The starting design is a nanobody (VHH) set against a DUF5640 domain-containing protein from Dyadobacter.

Target sequence: MKVKYLLTMILALTIFAVAAKDLKTANDLIGTWKYTVSNVPPEYETGVMTFEEKDNKTTGYLGQQERMEMKELTVDQGKVTFKLDFQGGILTVTMTQDGDKLSGTIVSQDGEFPITAVKEPAK

Starting nanobody: EVQLLESGGGEVQPGGSLRLSCAASGFTISTAPMSWYRQAPGKQREWVSVIYSDGSTYYAESVKGRFTISRDNAKNTLYLQMSSLRAEDTAVYYCAKLQIGRHIALPGYWGQGTLVTVKP

Backbone model:
């Protein structure tokens, strides 16, 4: 058997595994998440993030009433990145998904702040 | 440019009192939420107290009833009156100007800190 065919099979399985992981991660992300930001006043320590699928595209929101849409949301192999408008600037949020948990950082002009989230159970 | 300068730290016996000051420049202190944070040796920085523009105040559970946040708008200065001090209050205390969004808050500017040591 030629080595060429073996390498082609290995590559195809690798591509399929990566593609399957991406789809599963995107699907697992959909839903409502309770996020936590430390070292802020109590009323801002927790909040809600929601991820939805519209027209084969993932859309994200912060809050429950008067939700803010996440800008430039990307989801790649469990890495979730988006931007938020924030009083005269932009926040960049980067998180890694591990099952029903998200963890990462919020980057602003004035520093980096940790953020975590836990997926809320479906009804 | 926003600047915050803390002072008033020092050594104190358990049960003692200290008043920390934070002189602000580059903005009017009454127009922004202002907070105190602290960082004990080997620990992460933690929130202590906030005063909002409308004068309302809030405290971490660990300091309620012992610490009072206030400000003097004429001097553009934030204060933290600490009493009944305990060993676990030993930390570097930081003044911070908060930035409050609709859904999320972040500290925007920090002072250099002032050390409070409560002797055993």
């Amino acid at each position: 058997m030629k080595v060429k065919y073996l390498l082609t099979m290995i590559l195809a399985l690798t591509i399929f595994a990566v593609a399957a992981k991406d789809l599963k991660t995107a699907n697992d992300l959909i839903g409502t998440w309770k996020y936590t930001v430390s070292n802020v006043p109590p009323e801002y320590e927790t909040g809600v993030m929601t991820f939805e699928e519209k027209d084969n595209k993932t859309t994200g929101y912060l809050g429950q009433q008067e939700r803010m849409e996440m800008k430039e949301l990307t989801v790649d192999q469990g890495k979730v990145t988006f931007k938020l408008d924030f009083q005269g600037g932009i926040l960049t949020v980067t998180m890694t998904q591990d099952g029903d948990k998200l963890s990462g950082t919020i980057v602003s002009q004035d520093g980096e702040f940790p953020i975590t989230a836990v997926k809320e159970p479906a009804k | 440019e926003v600047q915050l300068l803390e002072s008033g730290g020092g050594e104190v016996q358990p049960g003692g009192s200290l008043r920390l000051s934070c002189a602000a420049s580059g903005f009017t202190i009454s127009t922004a939420p202002m907070s105190w944070y602290r960082q004990a040796p080997g620990k992460q920085r933690e929130w202590v107290s906030v005063i909002y523009s409308d004068g309302s105040t809030y405290y971490a559970e660990s300091v309620k009833g012992r610490f009072t946040i206030s400000r003097d708008n004429a001097k553009n200065t934030l204060y933290l009156q600490m009493s009944s001090l305990r060993a676990e209050d030993t930390a570097v205390y930081y003044c911070a100007k908060l930035q409050i969004g609709r859904h999320i808050a972040l500290p925007g500017y920090w002072g250099q800190g002032t050390l409070v040591t409560v002797k055993p």

All structures and binding outcomes here are model predictions, and none comes from an experiment. Residues are numbered sequentially along each chain, not by an antibody scheme.

CDR3 supplies most of the interface. Its H103, I104, L106 and P107 lie on largely hydrophobic target strands, while I100 and A105 meet target Y44 and R102 forms a salt bridge with target E66. The target loop from N39 to Y44 also rests against the binder's framework (Y37, W47), CDR2 (V50, Y52) and L98. Each mutant is made from, and compared with, the working design, meaning the best so far.

I104V ranks about level with the starting design. The shorter side chain keeps target F86 but no longer reaches target V37, so that contact appears dispensable. The working design keeps isoleucine.

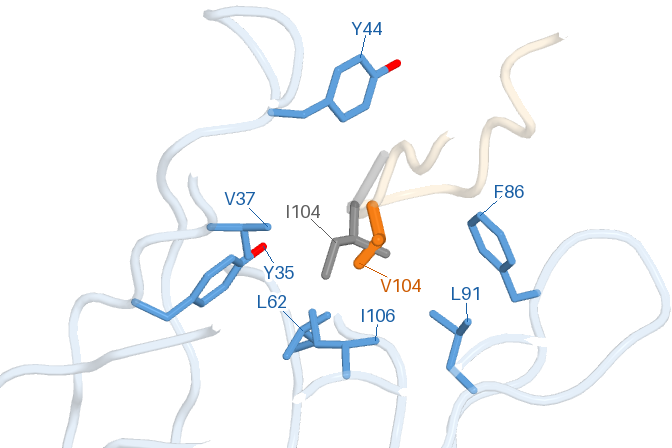
I104V, with the old side chain in gray, the new in orange, and target residues including V37 and F86 in blue. Only one of the repeated predictions is pictured each time, with dashes for its possible hydrogen bonds; the text counts only contacts that most of the models share.

Q99N is computed to be neutral and is not kept. Asparagine at this CDR3 position still lies against target F86 and adds a hydrogen bond to target D110, but the extra bond brings no evident benefit.

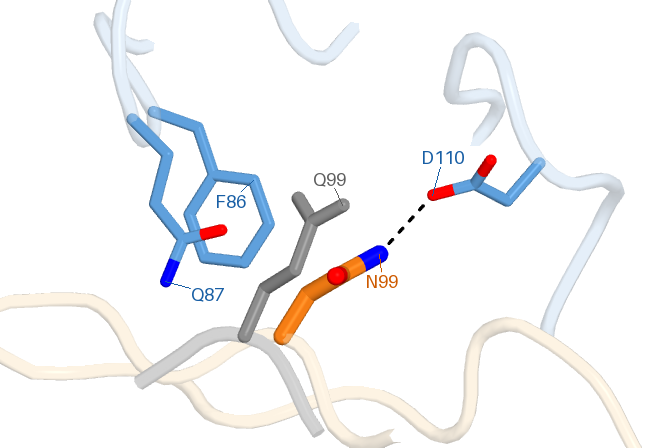
Q99N beside target F86, Q87 and D110.

V50I, in CDR2, leaves the ranking essentially unchanged. Valine rests on target P41, whereas the larger isoleucine finds no consistent partner on the target. That small hydrophobic contact seems to matter little, and V50 stays.

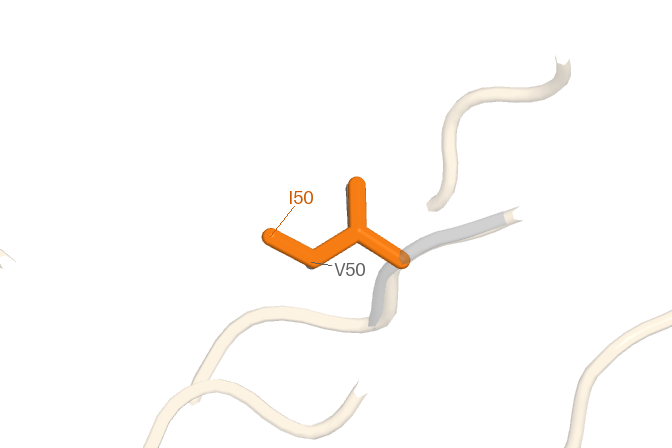
V50I, with the old binder laid onto the new pose and no target residue near enough to draw.

Y52R+I104V+P107I ranks far lower. In the working design, Y52 hydrogen-bonds to target E43, I104 touches target V37 and F86, and P107 lies on target F113. The mutant cannot be placed reliably, so it has no contacts to compare. I104V alone is neutral, which points to the other mutations or to the combination.

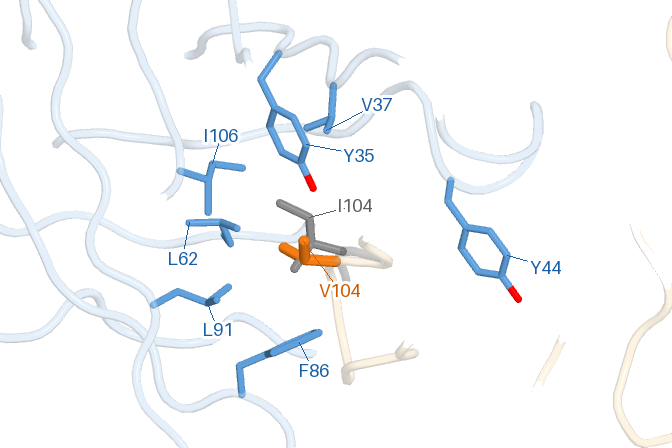
The I104V site of Y52R+I104V+P107I, among target residues including Y35, V37 and F86.

L106F is predicted to diminish binding. The binder's leucine nestles among target F86, L91, I106 and F113, and with phenylalanine the binding geometry becomes uncertain. A rigid ring may fit this hydrophobic patch less well than a smaller, branched side chain.

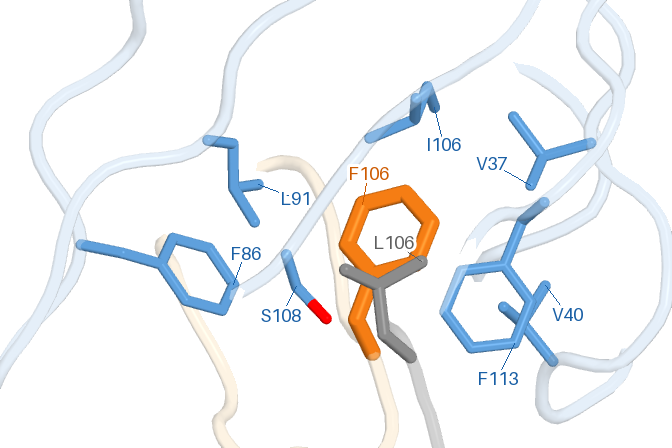
L106F with target residues including F86, L91, I106 and F113.

L98Q+I100Y+G108R is computed to be strongly unfavorable. It puts a polar amide where L98 meets target P41, a bulky ring where I100 meets target Y44, and a long cation where G108 grazes target D110. Any of these could disturb CDR3, but no dependable complex emerges and their effects cannot be separated.

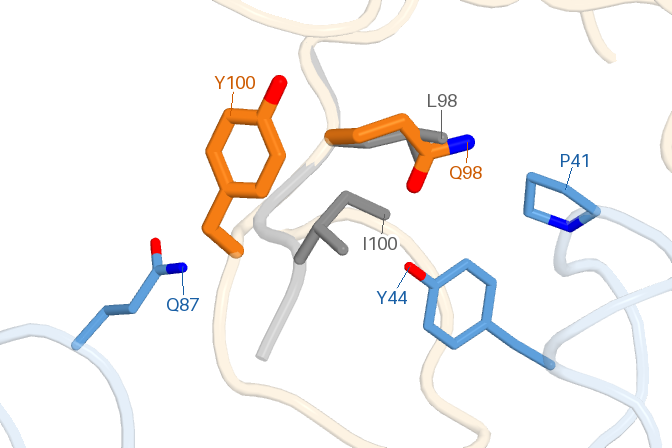
L98Q and I100Y near target P41, Y44 and Q87, with the mutant laid onto the earlier design's pose.

G108M makes no appreciable difference to predicted binding. Methionine reaches target L91, where glycine only skims target D110. Meanwhile, binder H103 loses target M68 and binder I104 loses target V37, so gain and losses may cancel. Glycine stays.

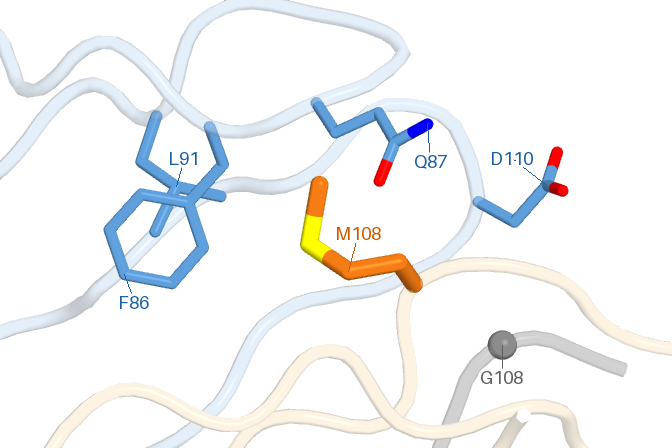
G108M alongside target F86, Q87, L91 and D110.

L106W ranks lower than the working design. As with phenylalanine, leucine's fit among target F86, L91, I106 and F113 gives way to an uncertain placement. Together, the aromatic mutants suggest that shape and size matter here as well as hydrophobicity.

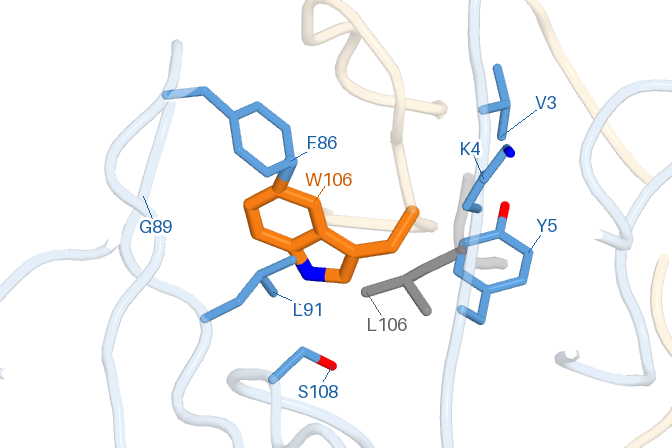
L106W with target residues including Y5, F86 and L91.

G101L comes out roughly even and is set aside. Glycine at this CDR3 position hardly meets the target, while leucine lies on target M68 and F86, and neighboring R102 also reaches M68. Binder I104 loses target V37, so the packing may be redistributed more than improved.

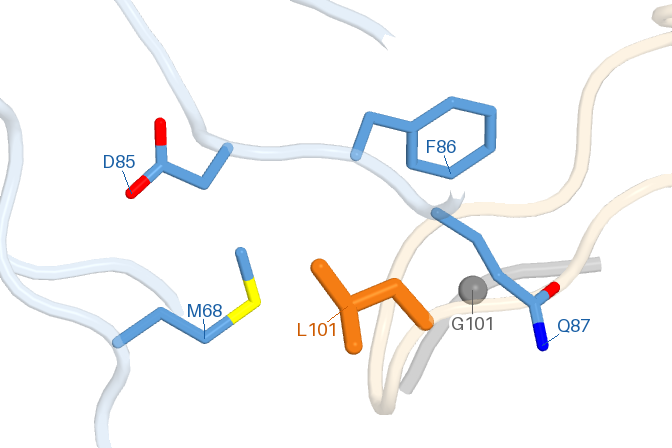
G101L next to target M68, D85, F86 and Q87.

H103F is predicted to boost binding. Phenylalanine keeps histidine's packing against target L62, G63 and M68, as well as the main-chain hydrogen bond to target Y35. It gives up a hydrogen bond to the backbone of target E66, and the likely reading is that a nonpolar ring suits these neighbors enough to outweigh that loss. Elsewhere, Q99 gains target Q87 and I104 loses target V37. H103F enters the working design.

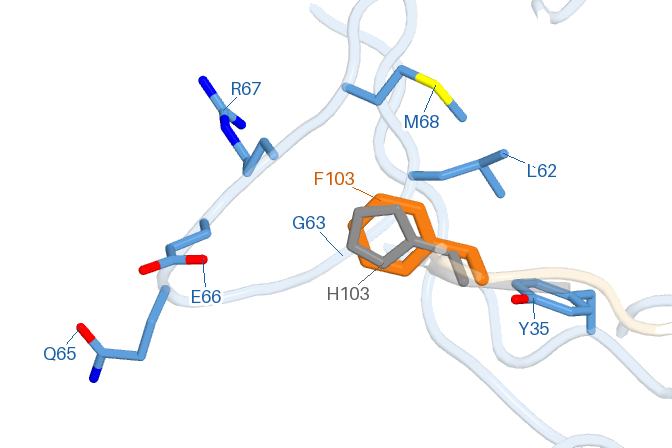
H103F among target residues including Y35, L62, G63, E66 and M68.

With L98W, predicted binding diminishes sharply. Leucine sits against target P41 at the start of CDR3, and the tryptophan mutant yields no trustworthy arrangement. There may be too little room for an indole beside this target loop.

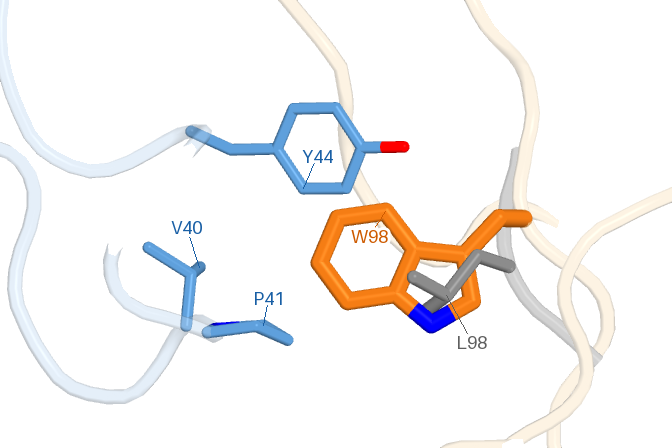
L98W beside target V40, P41 and Y44.

G108Y is computed to be unfavorable. In place of glycine's faint touch on target D110, tyrosine lies against target N39, V40 and P41. Other CDR3 residues gain contacts too, but framework R45 loses its backbone hydrogen bond to target N39, and W47 loses its packing on target N39 and V40. The ring seems to compete with the framework for this loop.

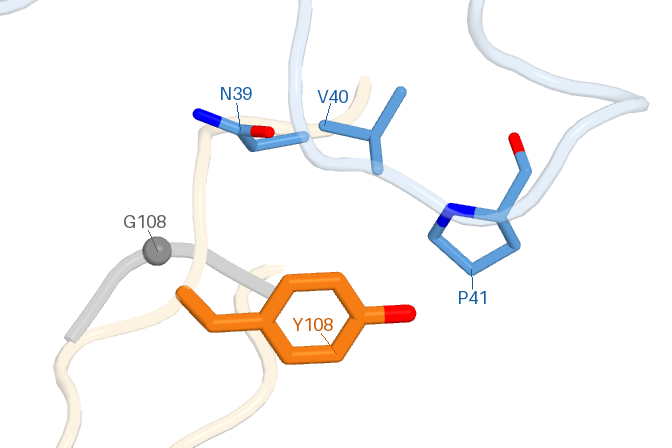
G108Y near target N39, V40 and P41, with the old binder laid onto the new pose.

I100L ranks lower. Both isomers touch target Y44, but the leucine mutant lacks the backbone hydrogen bond to target Q87, and binder W47 slips off target V40. Isoleucine's branching close to the main chain may help hold CDR3 in the shape that makes this bond.

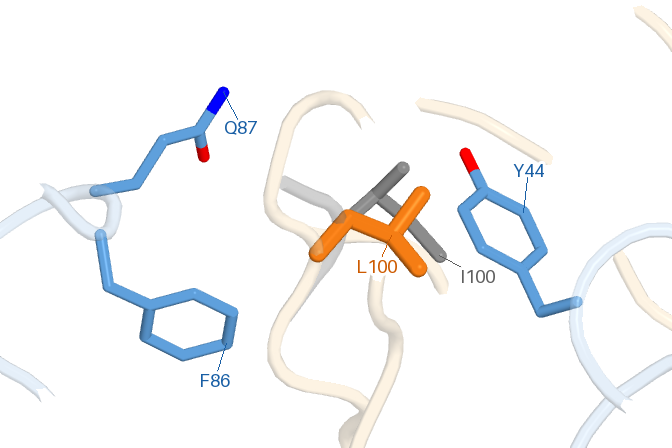
I100L with target Y44, F86 and Q87.

Y52N+R102N+P107M is predicted to diminish binding. N52 hydrogen-bonds to target E43 and Y44 but lacks tyrosine's packing on them, N102 gives up the salt bridge to target E66, and M107 meets target V40 and P41 instead of F113. Despite new contacts elsewhere along that loop, binder R45 and W47 lose the same ones as with G108Y. No single mutation can be blamed.

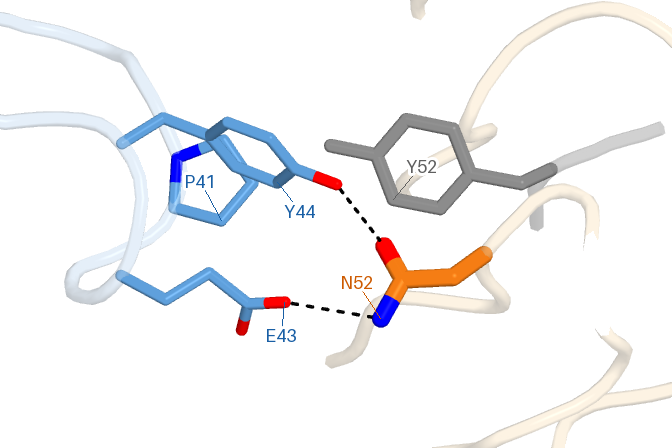
The Y52N site of Y52N+R102N+P107M, with target P41, E43 and Y44.

Y52R on its own is computed to be neutral. Tyrosine hydrogen-bonds to target E43 and leans on E43 and Y44, whereas arginine forms a salt bridge with E43 and leaves Y44, which binder L98 now touches. The exposed charge pair appears to be an even trade, and Y52 stays.

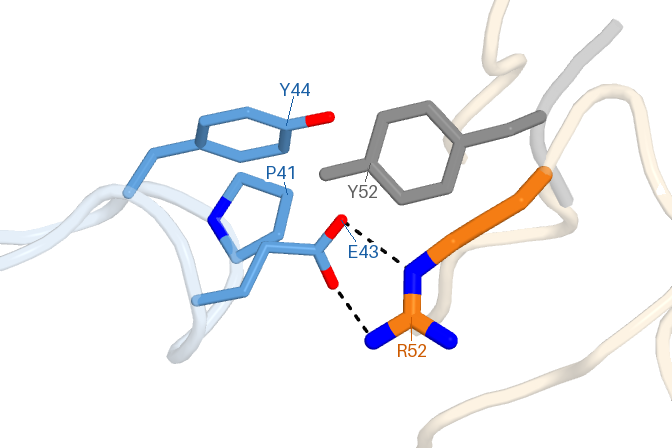
Y52R near target P41, E43 and Y44.

G108A ranks alongside the working design and is not adopted. Alanine, like glycine, only brushes target D110, so the methyl group seems to be tolerated without adding an interaction.

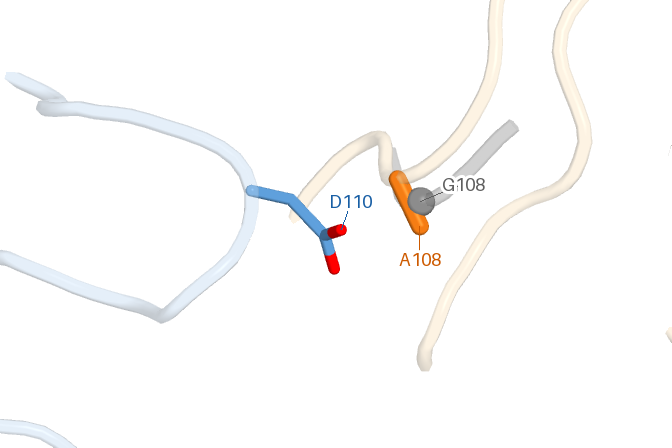
G108A beside target D110.

A105I is predicted to boost binding greatly. In the working design, alanine touches only target Y44, while isoleucine spans target V40, P41 and Y44. It probably fills a hydrophobic space against the loop that a methyl group leaves open. Binder R102 also gains a hydrogen bond to the backbone of target E66, while W47 and Q99 lose packing on target N39 and Q87, respectively. A105I is carried forward with H103F.

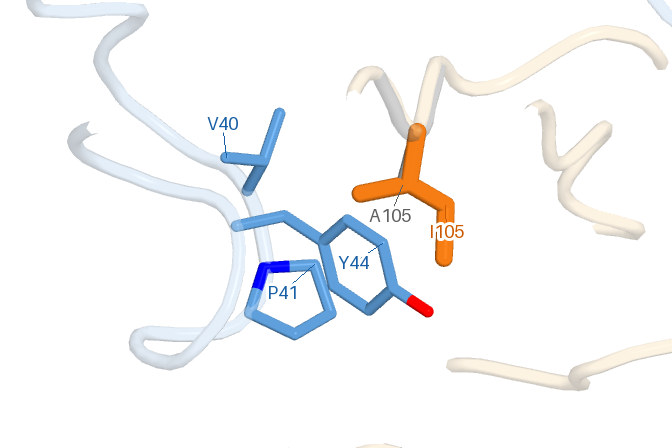
A105I with target V40, P41 and Y44.

Q99K+I104F+G108S ranks higher. K99 stays on target F86, trades a hydrogen bond to the backbone of target Q87 for packing on that residue, and forms a salt bridge with target D110. S108 hydrogen-bonds to the same aspartate, which glycine scarcely reaches. I104 by now lies on target Y35, L62, F86 and L91; F104 keeps Y35 and L91 and exchanges the others for target V37, L84, I106 and I115. Polar pairing and broader coverage of the strands could both help, but their shares are unknown. All three mutations are kept.

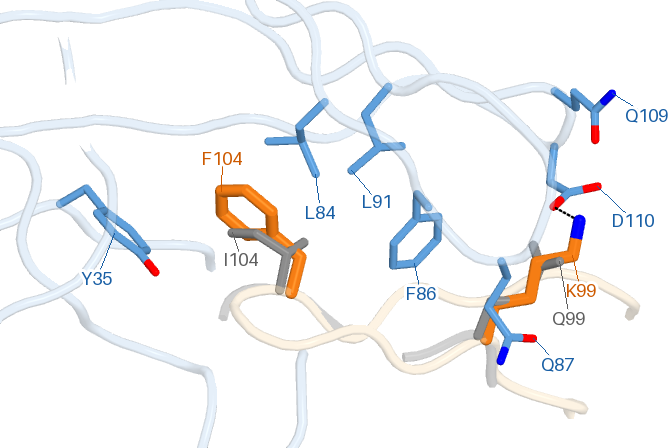
Q99K and I104F among target residues including Y35, L84, F86, L91 and D110.

The best design overall is Q99K+H103F+I104F+A105I+G108S, which ranks far higher than the start and has a confidently predicted interface.

Final nanobody: EVQLLESGGGEVQPGGSLRLSCAASGFTISTAPMSWYRQAPGKQREWVSVIYSDGSTYYAESVKGRFTISRDNAKNTLYLQMSSLRAEDTAVYYCAKLKIGRFFILPSYWGQGTLVTVKP

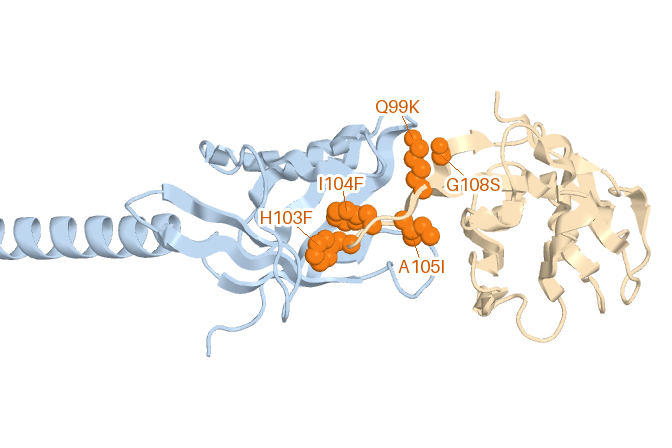
The whole final complex, with the target in pale blue, the binder in pale orange and side chains that differ from the start as orange spheres.

Against this target, the predictions favor a hydrophobic CDR3 stretch from 103 to 106, with each side chain sized to its site. The clearest evidence is for isoleucine at 105, against target V40, P41 and Y44, and phenylalanine at 103, against target L62, G63 and M68. Leucine suits 106, among target F86, L91 and F113. Position 104 accepts valine or isoleucine, and phenylalanine there is favored as part of a set with K99 and S108, which offer a charge and a hydroxyl to target D110.

Around that core, the favored designs keep L98 on target P41, I100 with its backbone bond to target Q87, R102 by target E66 and P107 on target F113. They also leave framework Y37, R45 and W47 free to hold the target loop from N39 to P42. The predictions disfavor phenylalanine or tryptophan at 106, tryptophan at 98, leucine at 100 and tyrosine at 108. An added contact alone, as with Q99N or G101L, need not raise the ranking. What the predictions reward is nonpolar bulk where the target has room for it, with the binder's backbone hydrogen bonds left intact.